# Nanobody variants against the sulfurtransferase subunit TusB

The starting design was a 124-residue nanobody (VHH), modelled against a loop and neighbouring helices of sulfurtransferase complex subunit TusB from Marinobacter.

Target sequence: MTSSAVNGKTLPTLHLLNKPPSHPRFRDCLGAVANEDSLLLMESAVIALPDATLALPANTRALRHDCLARGLDEDTQEDVELIDIRGMVELTDRFPRVVSW

Starting design: QLQLVESGGGLVQAGGSLRLSCTASGRIYSMGWFRQGPGKEREFVASIYGSEGNTYYADSVKGRFTISRDNAKNTLYLQMNSLKSEDTAVYYCAKARVSNPPGYEMTEGDASVWGKGTRVTVSS

Predicted starting complex, target first:
Amino acid sequence: MTSSAVNGKTLPTLHLLNKPPSHPRFRDCLGAVANEDSLLLMESAVIALPDATLALPANTRALRHDCLARGLDEDTQEDVELIDIRGMVELTDRFPRVVSW
Amino acid sequence: QLQLVESGGGLVQAGGSLRLSCTASGRIYSMGWFRQGPGKEREFVASIYGSEGNTYYADSVKGRFTISRDNAKNTLYLQMNSLKSEDTAVYYCAKARVSNPPGYEMTEGDASVWGKGTRVTVSS
Repeated sequence: MTSSAVNGKTLPTLHLLNKPPSHPRFRDCLGAVANEDSLLLMESAVIALPDATLALPANTRALRHDCLARGLDEDTQEDVELIDIRGMVELTDRFPRVVSW
Repeated sequence: QLQLVESGGGLVQAGGSLRLSCTASGRIYSMGWFRQGPGKEREFVASIYGSEGNTYYADSVKGRFTISRDNAKNTLYLQMNSLKSEDTAVYYCAKARVSNPPGYEMTEGDASVWGKGTRVTVSS
């Protein structure tokens, strides 16, 4: 563990979320995202994107192919960075800790 | 739908400088500049990807052109220095489909939205 764990803080974390907003894990995940963390929406989680009532963290990204499968794309999702699988791999390499929800 | 409007084109002498702007109606994360010279196919010039702002340049413009953006103004820039006659073209800005860098120069197929273009003419 690093010195940051000694201070009671977790390492910068990439949160992988594949649950829809109706799932209790979705709310749990959003509550766990810290300022230095990042959130990646995958699978059914991407249906949160068109919901203007949901407050997503500033560093939120989504997998483009999961969005396309559900009728969402770059033209409709201006506020969120859409990435492909290679982008997901690069993103996981940047974080010392990765948590799946 | 996102709208892109280029400006800043004009007539400039070889060796001169020009700055192009592309104003977007919404947030821009990953964008590129392309150009089409007389009788040529549209070609990649420069791109900037993601919130980190990773940049790529065509070999023909490296060291002379700089891509940048101002996220507060939703505006993309292309600073063009040491202009040559072969830089004469209509310049287009485009929005990338994905925000992560592709590992290669941006292609037309990587773009989802295009501006109308702004004309740059470099005189000798």

Numbering is sequential along each chain, with no antibody scheme. Binder R27, Y29 and S51 met the acidic target loop at D79 and E81, while binder E52 formed salt bridges with target R61 and R94. In the binder's long third loop, K95 lay against target E74, and R97 against target R64. Binder S99 through P102 followed the target from E81 to G87, forming several hydrogen bonds involving backbone atoms.

All structures here were predicted, and the binding verdicts were computed from them rather than measured. Each trial altered the best design so far, called the template, and was compared with it. All changes were in the binder.

## 1. G26->L and K95->L

Together, G26->L and K95->L amounted to a large downgrade in predicted binding. Binder G26 had only grazed target E78, while K95 had rested against target E74. The variant could not be placed reliably. Removing a positive charge beside an acidic loop may have hurt, as may replacing a flexible glycine, but the trial did not separate the two.

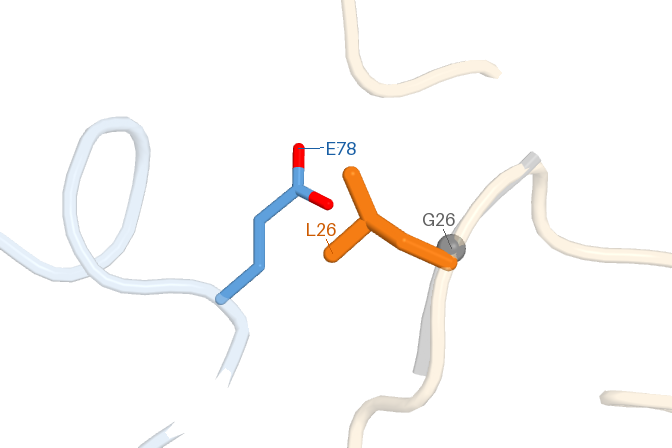
G26->L near target E78, with the variant laid onto the template's pose, the old side chain in gray, the new in orange and target residues in blue. Here and below, any dashes link polar atoms that lie close in one sampled model; the text follows the consensus of the predictions, so the two can differ.

## 2. Y29->H and S99->N

For Y29->H with S99->N, the predicted call was sharply reduced binding. Binder Y29 had covered target D79 and E81 and hydrogen-bonded to the D79 backbone. Binder S99 had touched E81 while pairing its backbone with that of target L82. No dependable pose emerged. Histidine has less reach than tyrosine and asparagine needs more room than serine, so either could have disturbed the fit.

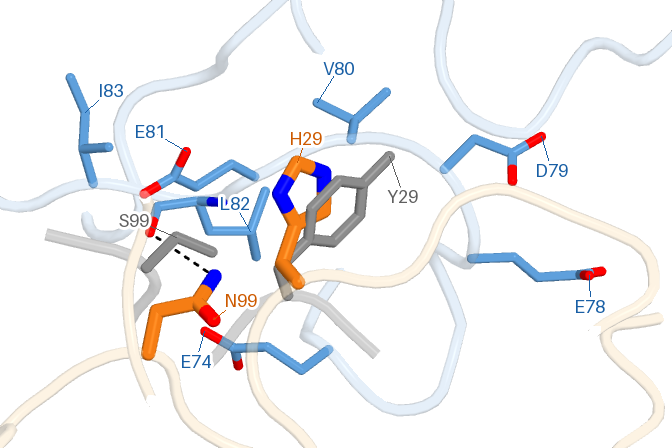
Y29->H and S99->N beside target E74 and the stretch from E78 to I83.

## 3. P101->V

Against the template, the P101->V variant was judged worse in predicted binding. The backbone of binder P101 had accepted a hydrogen bond from target R86. Valine could in principle do the same, but the model left its placement uncertain. Proline's ring restricts the backbone, so it may have helped hold the loop in a suitable shape.

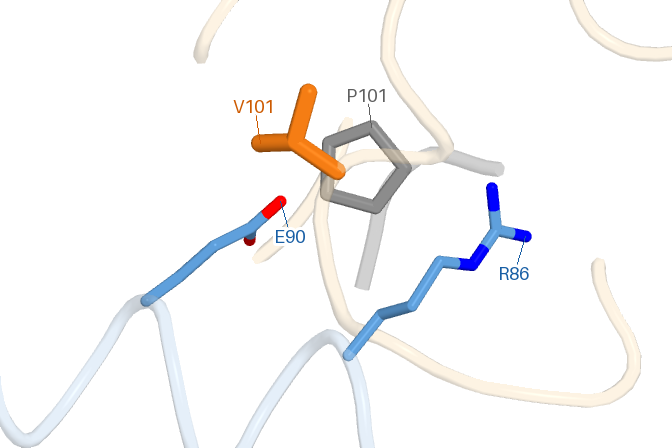
P101->V with target R86 and E90.

## 4. S99->K

Under S99->K, computed affinity for the target fell steeply, and no trustworthy pose remained. Lysine might seem a natural partner for target E81, which the serine had touched. However, binder S99 also lay backbone to backbone with target L82, and such a close approach probably left little room for a long side chain.

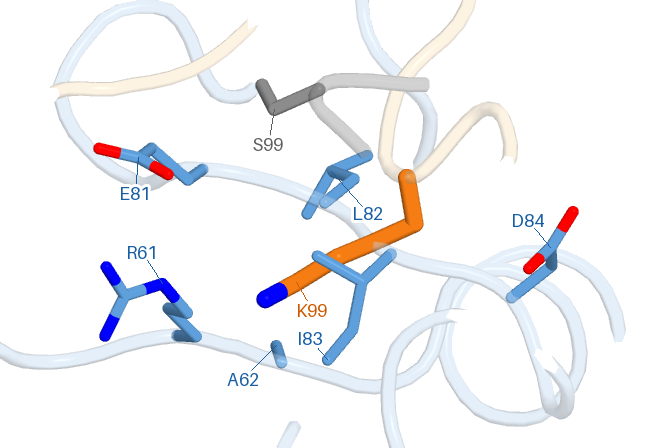
S99->K laid onto the template's pose, near target R61, E81, L82 and I83.

## 5. S99->M

The prediction was that S99->M greatly weakened binding. The serine's contacts with target E81 and L82 gave way to an unresolved arrangement. Methionine is long like lysine but uncharged, so the similar result pointed to size as a likelier problem than charge.

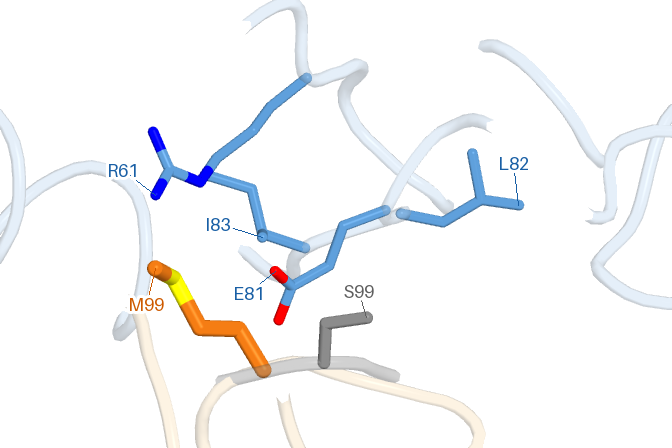
S99->M with target R61, E81, L82 and I83.

## 6. Y29->N

Carrying Y29->N, the binder was impaired in modelled binding relative to the template. The tyrosine had spanned target D79 and E81 and reached the D79 backbone with a hydrogen bond. Asparagine's contacts could not be established. It can form hydrogen bonds too, but probably lacked the length and broad ring surface useful here.

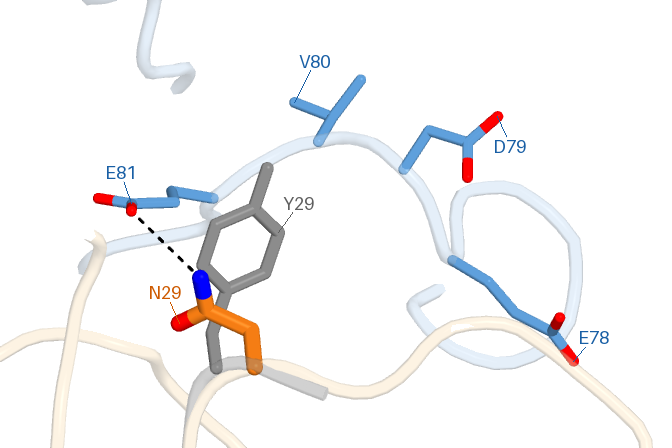
Y29->N beside target E78, D79, V80 and E81.

## 7. S51->R and N100->Y

The pair S51->R and N100->Y counted as a major downgrade to computed binding. Binder S51 had hydrogen-bonded to target E81. Binder N100 had bonded to both the backbone and side chain of target D84 while touching I83 and G87. The variant found no convincing pose. Both changes put bulky groups in place of compact polar ones, and either may have broken these short-range bonds.

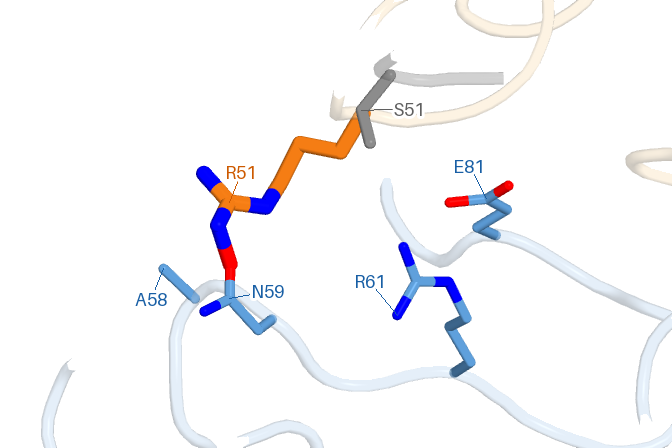
S51->R with target A58, N59, R61 and E81.

## 8. V98->Y

V98->Y drew a prediction of much poorer binding. Binder V98 had only brushed target R64, L82, I83 and D84, which might suggest space to fill. With tyrosine, however, the complex could not be modelled with confidence. A rigid aromatic ring was probably more than the site could accommodate.

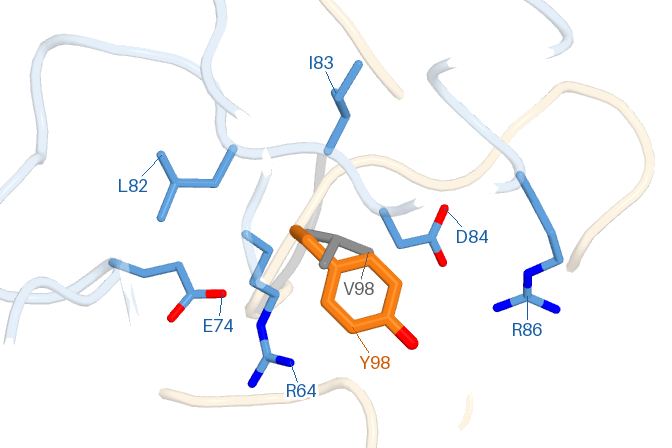
V98->Y among target R64, L82, I83 and D84.

## 9. R97->N and S99->Y

The variant with R97->N and S99->Y was rated below the template in predicted binding. Binder R97 had pressed against the likewise positive target R64, and S99 had adjoined target E81 and L82. The new contacts were uncertain. Any relief from repulsion may have been outweighed by bulk at position 99, although neither change was tested alone.

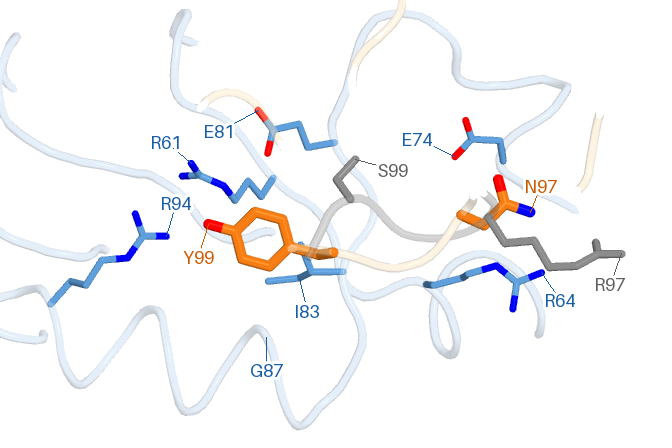
R97->N and S99->Y laid onto the template's pose, near target R64, E74, E81 and I83.

## 10. R27->K and R97->K

With R27->K and R97->K, expected affinity went up. Binder position 27 gave up its salt bridge to target D79 and only skimmed E78 and D79. Binder K97 still leaned on target R64, but without the close approach of like charges in this model. Elsewhere, binder V98 settled against target I83, and binder S112 gained a hydrogen bond to target E74.

The slimmer lysine at 97 may have let the loop seat better, though the credit belonged to the pair. Both changes were carried into the new template.

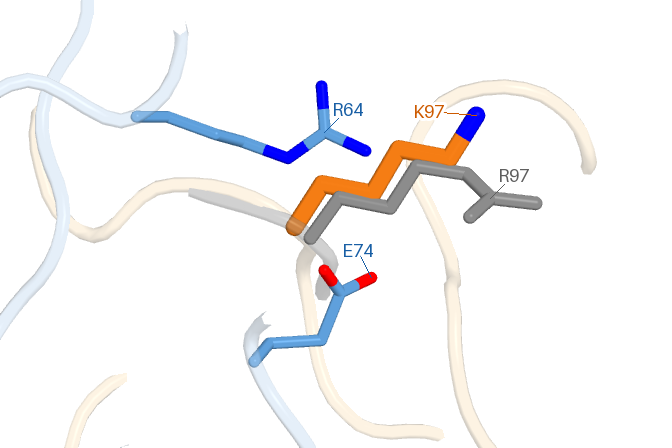
R97->K with target R64 and E74.

## 11. V98->K

V98->K was expected to weaken binding severely. In the updated template, binder V98 nestled against target R64 and I83, whereas the lysine variant had no reliable placement. A long, positive side chain probably suited neither the arginine's charge nor the isoleucine's nonpolar surface.

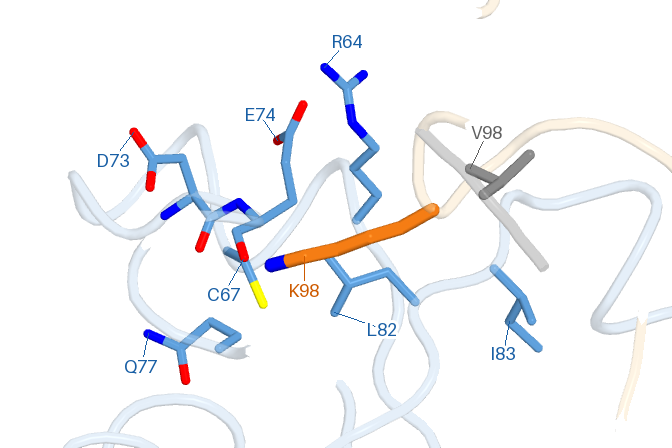
V98->K laid onto the template's pose, near target R64, E74, L82 and I83.

## 12. V98->I and P101->L

Bearing V98->I and P101->L, the binder fell short of the template in predicted binding. Binder I98 kept valine's contact with target R64 but lost I83. Binder L101 made no lasting contact, where proline had hydrogen-bonded to target R86. A new hydrogen bond from binder S51 to target R61 apparently did not compensate. Both positions lost contacts, so neither could be singled out.

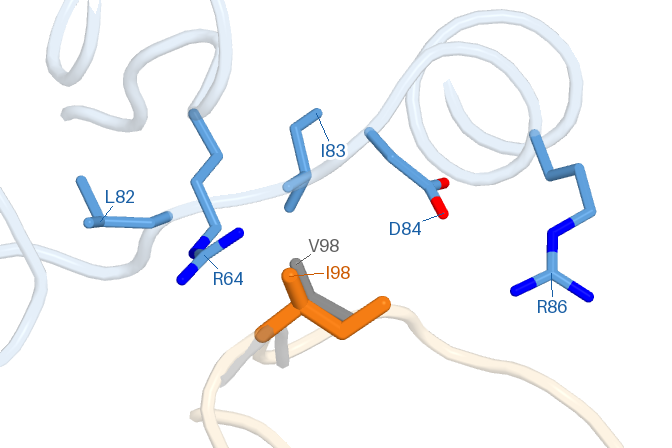
V98->I with target R64, L82, I83, D84 and R86.

## 13. S99->R

S99->R represented a steep downgrade in modelled binding. The serine had still been touching target E81 and pairing with the L82 backbone, and arginine yielded no credible pose. As with lysine, the chance of a salt bridge to E81 seemed to matter less than keeping this position small.

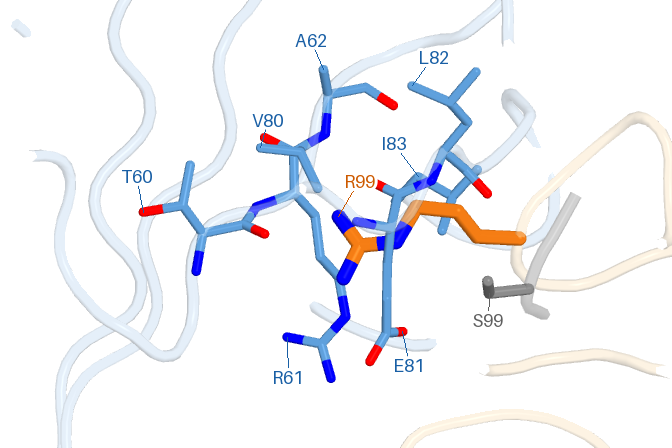
S99->R laid onto the template's pose, near target R61, E81, L82 and I83.

## 14. V98->Y and S112->Y

The computed call on V98->Y with S112->Y was heavily reduced binding. Binder V98 had contacted target R64 and I83, and binder S112 had touched and hydrogen-bonded to target E74. Neither tyrosine could be located with confidence. V98->Y alone had done similar damage in an earlier template, so this result said little about position 112.

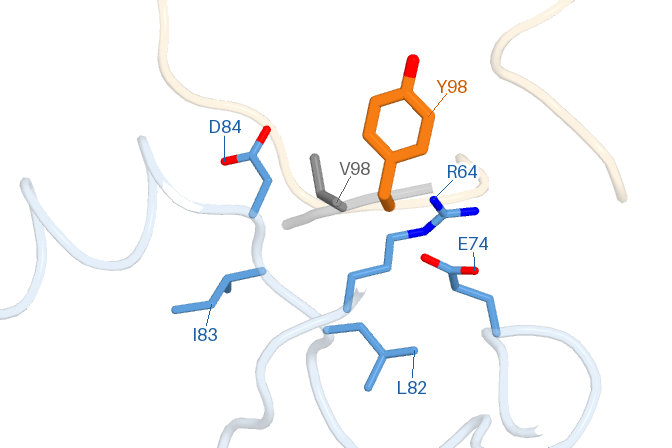
V98->Y beside target R64, E74, L82, I83 and D84.

## 15. V98->M

Compared with the template, the V98->M variant was predicted to bind worse. Methionine stayed against target R64 but traded I83 for D84. Farther away, binder Y29 lost its packing and hydrogen bond with target D79, and binder S112 lost its hydrogen bond to target E74. The longer side chain seemed to fit only by shifting the binder at the expense of other contacts.

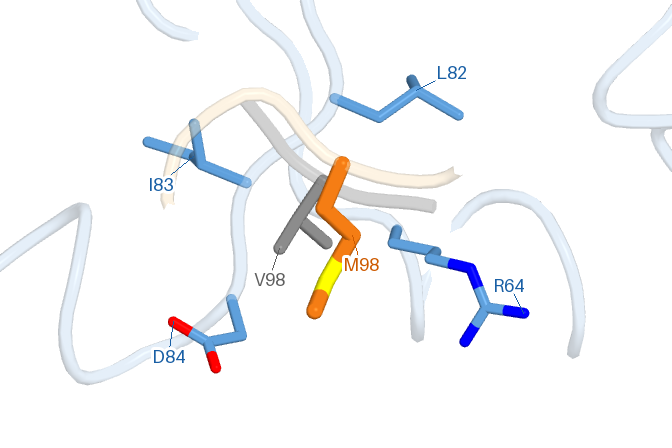
V98->M with target R64, L82, I83 and D84.

## 16. P102->D

Under P102->D, predicted affinity rose greatly. Binder P102 had made only glancing contact with target R86 in the template. Aspartate formed a salt bridge with target R94, lay against E90 and made a backbone hydrogen bond to it. Binder P101 now rested on target G87 and E90, and binder V98 reached target D84.

These gains, mostly along the target helix, apparently outweighed the like charges of D102 and E90 sitting close together. Also given up were binder N100's contact with target I83 and the hydrogen bonds from binder P101 and S112 to target R86 and E74, respectively. This variant became the template.

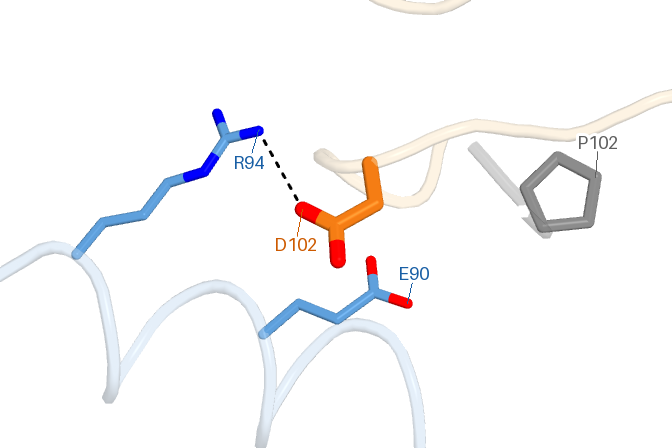
P102->D with target E90 and R94, the previous binder laid onto the variant's pose.

## 17. E52->R and D102->N

The expectation for E52->R with D102->N was far weaker binding. Binder E52 and D102 had both formed salt bridges with target R94, and the variant had no well-defined pose. Reversing one charge and neutralizing the other probably left that arginine without an acidic partner, though each change's share remained unknown.

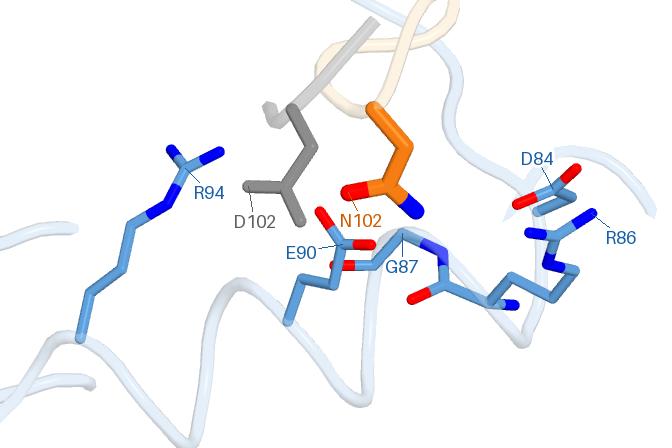
D102->N near target R86, G87, E90 and R94.

## 18. Y49->S and G109->D

Carrying Y49->S and G109->D, the binder improved on the template in computed binding. Neither position held a consistent target contact before or after. Elsewhere, binder S51 gained hydrogen bonds to target R61 and E81, and binder K95 bonded to the backbone of target E74. Target R94 lost its salt bridge with binder E52 and its hydrogen bond with binder P101, while binder V98 came away from target L82.

The effect was presumably indirect, and the contacts did not explain how it arose. Both changes were kept.

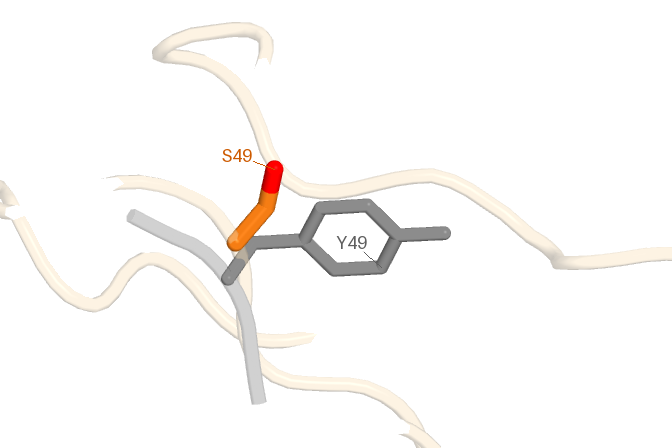
Y49->S, with no target residue close enough to be drawn.

## The resulting design

The best design overall came from trial 18 and carried R27->K, Y49->S, R97->K, P102->D and G109->D. Its predicted binding was far better than that of the start, and its interface was modelled with confidence.

Final design: QLQLVESGGGLVQAGGSLRLSCTASGKIYSMGWFRQGPGKEREFVASISGSEGNTYYADSVKGRFTISRDNAKNTLYLQMNSLKSEDTAVYYCAKAKVSNPDGYEMTEDDASVWGKGTRVTVSS

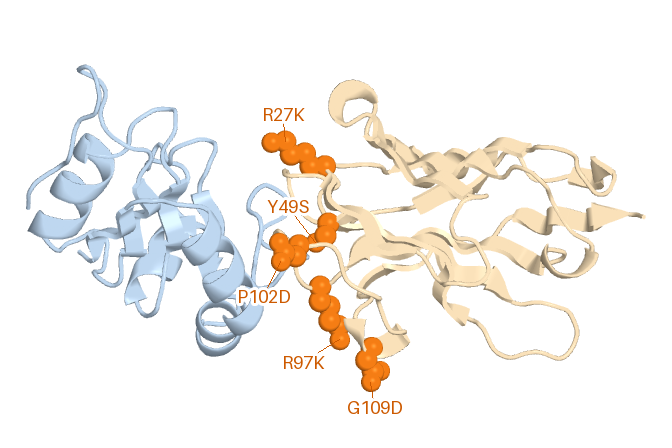
The whole final complex, with the target in pale blue, the binder in pale orange and side chains that differ from the start as orange spheres.

## What this target wants from a binder

The predictions favored a binder loop that followed target E81 to D84 closely and continued onto the helix bearing E90 and R94. Binder positions 98 to 102 carried this stretch: compact, nonpolar valine at 98, small serine at 99, hydrogen-bonding asparagine at 100, proline at 101 and aspartate at 102 facing target R94. That aspartate was the only gain traced to a single change.

Around this core, the favored models placed binder Y29's ring over target D79 and E81, small polar S51 between target R61 and E81, and acidic E52 beside R61. Binder K95 met target E74 and D75. The lysines at binder positions 27 and 97 were supported only as a pair, as were S49 and D109.

The predictions argued most consistently against enlarging binder positions 98 and 99, even where an opposite charge lay nearby. They also disfavored shortening Y29, replacing P101 with a branched nonpolar residue, and replacing the acids at 52 and 102 together with arginine and asparagine.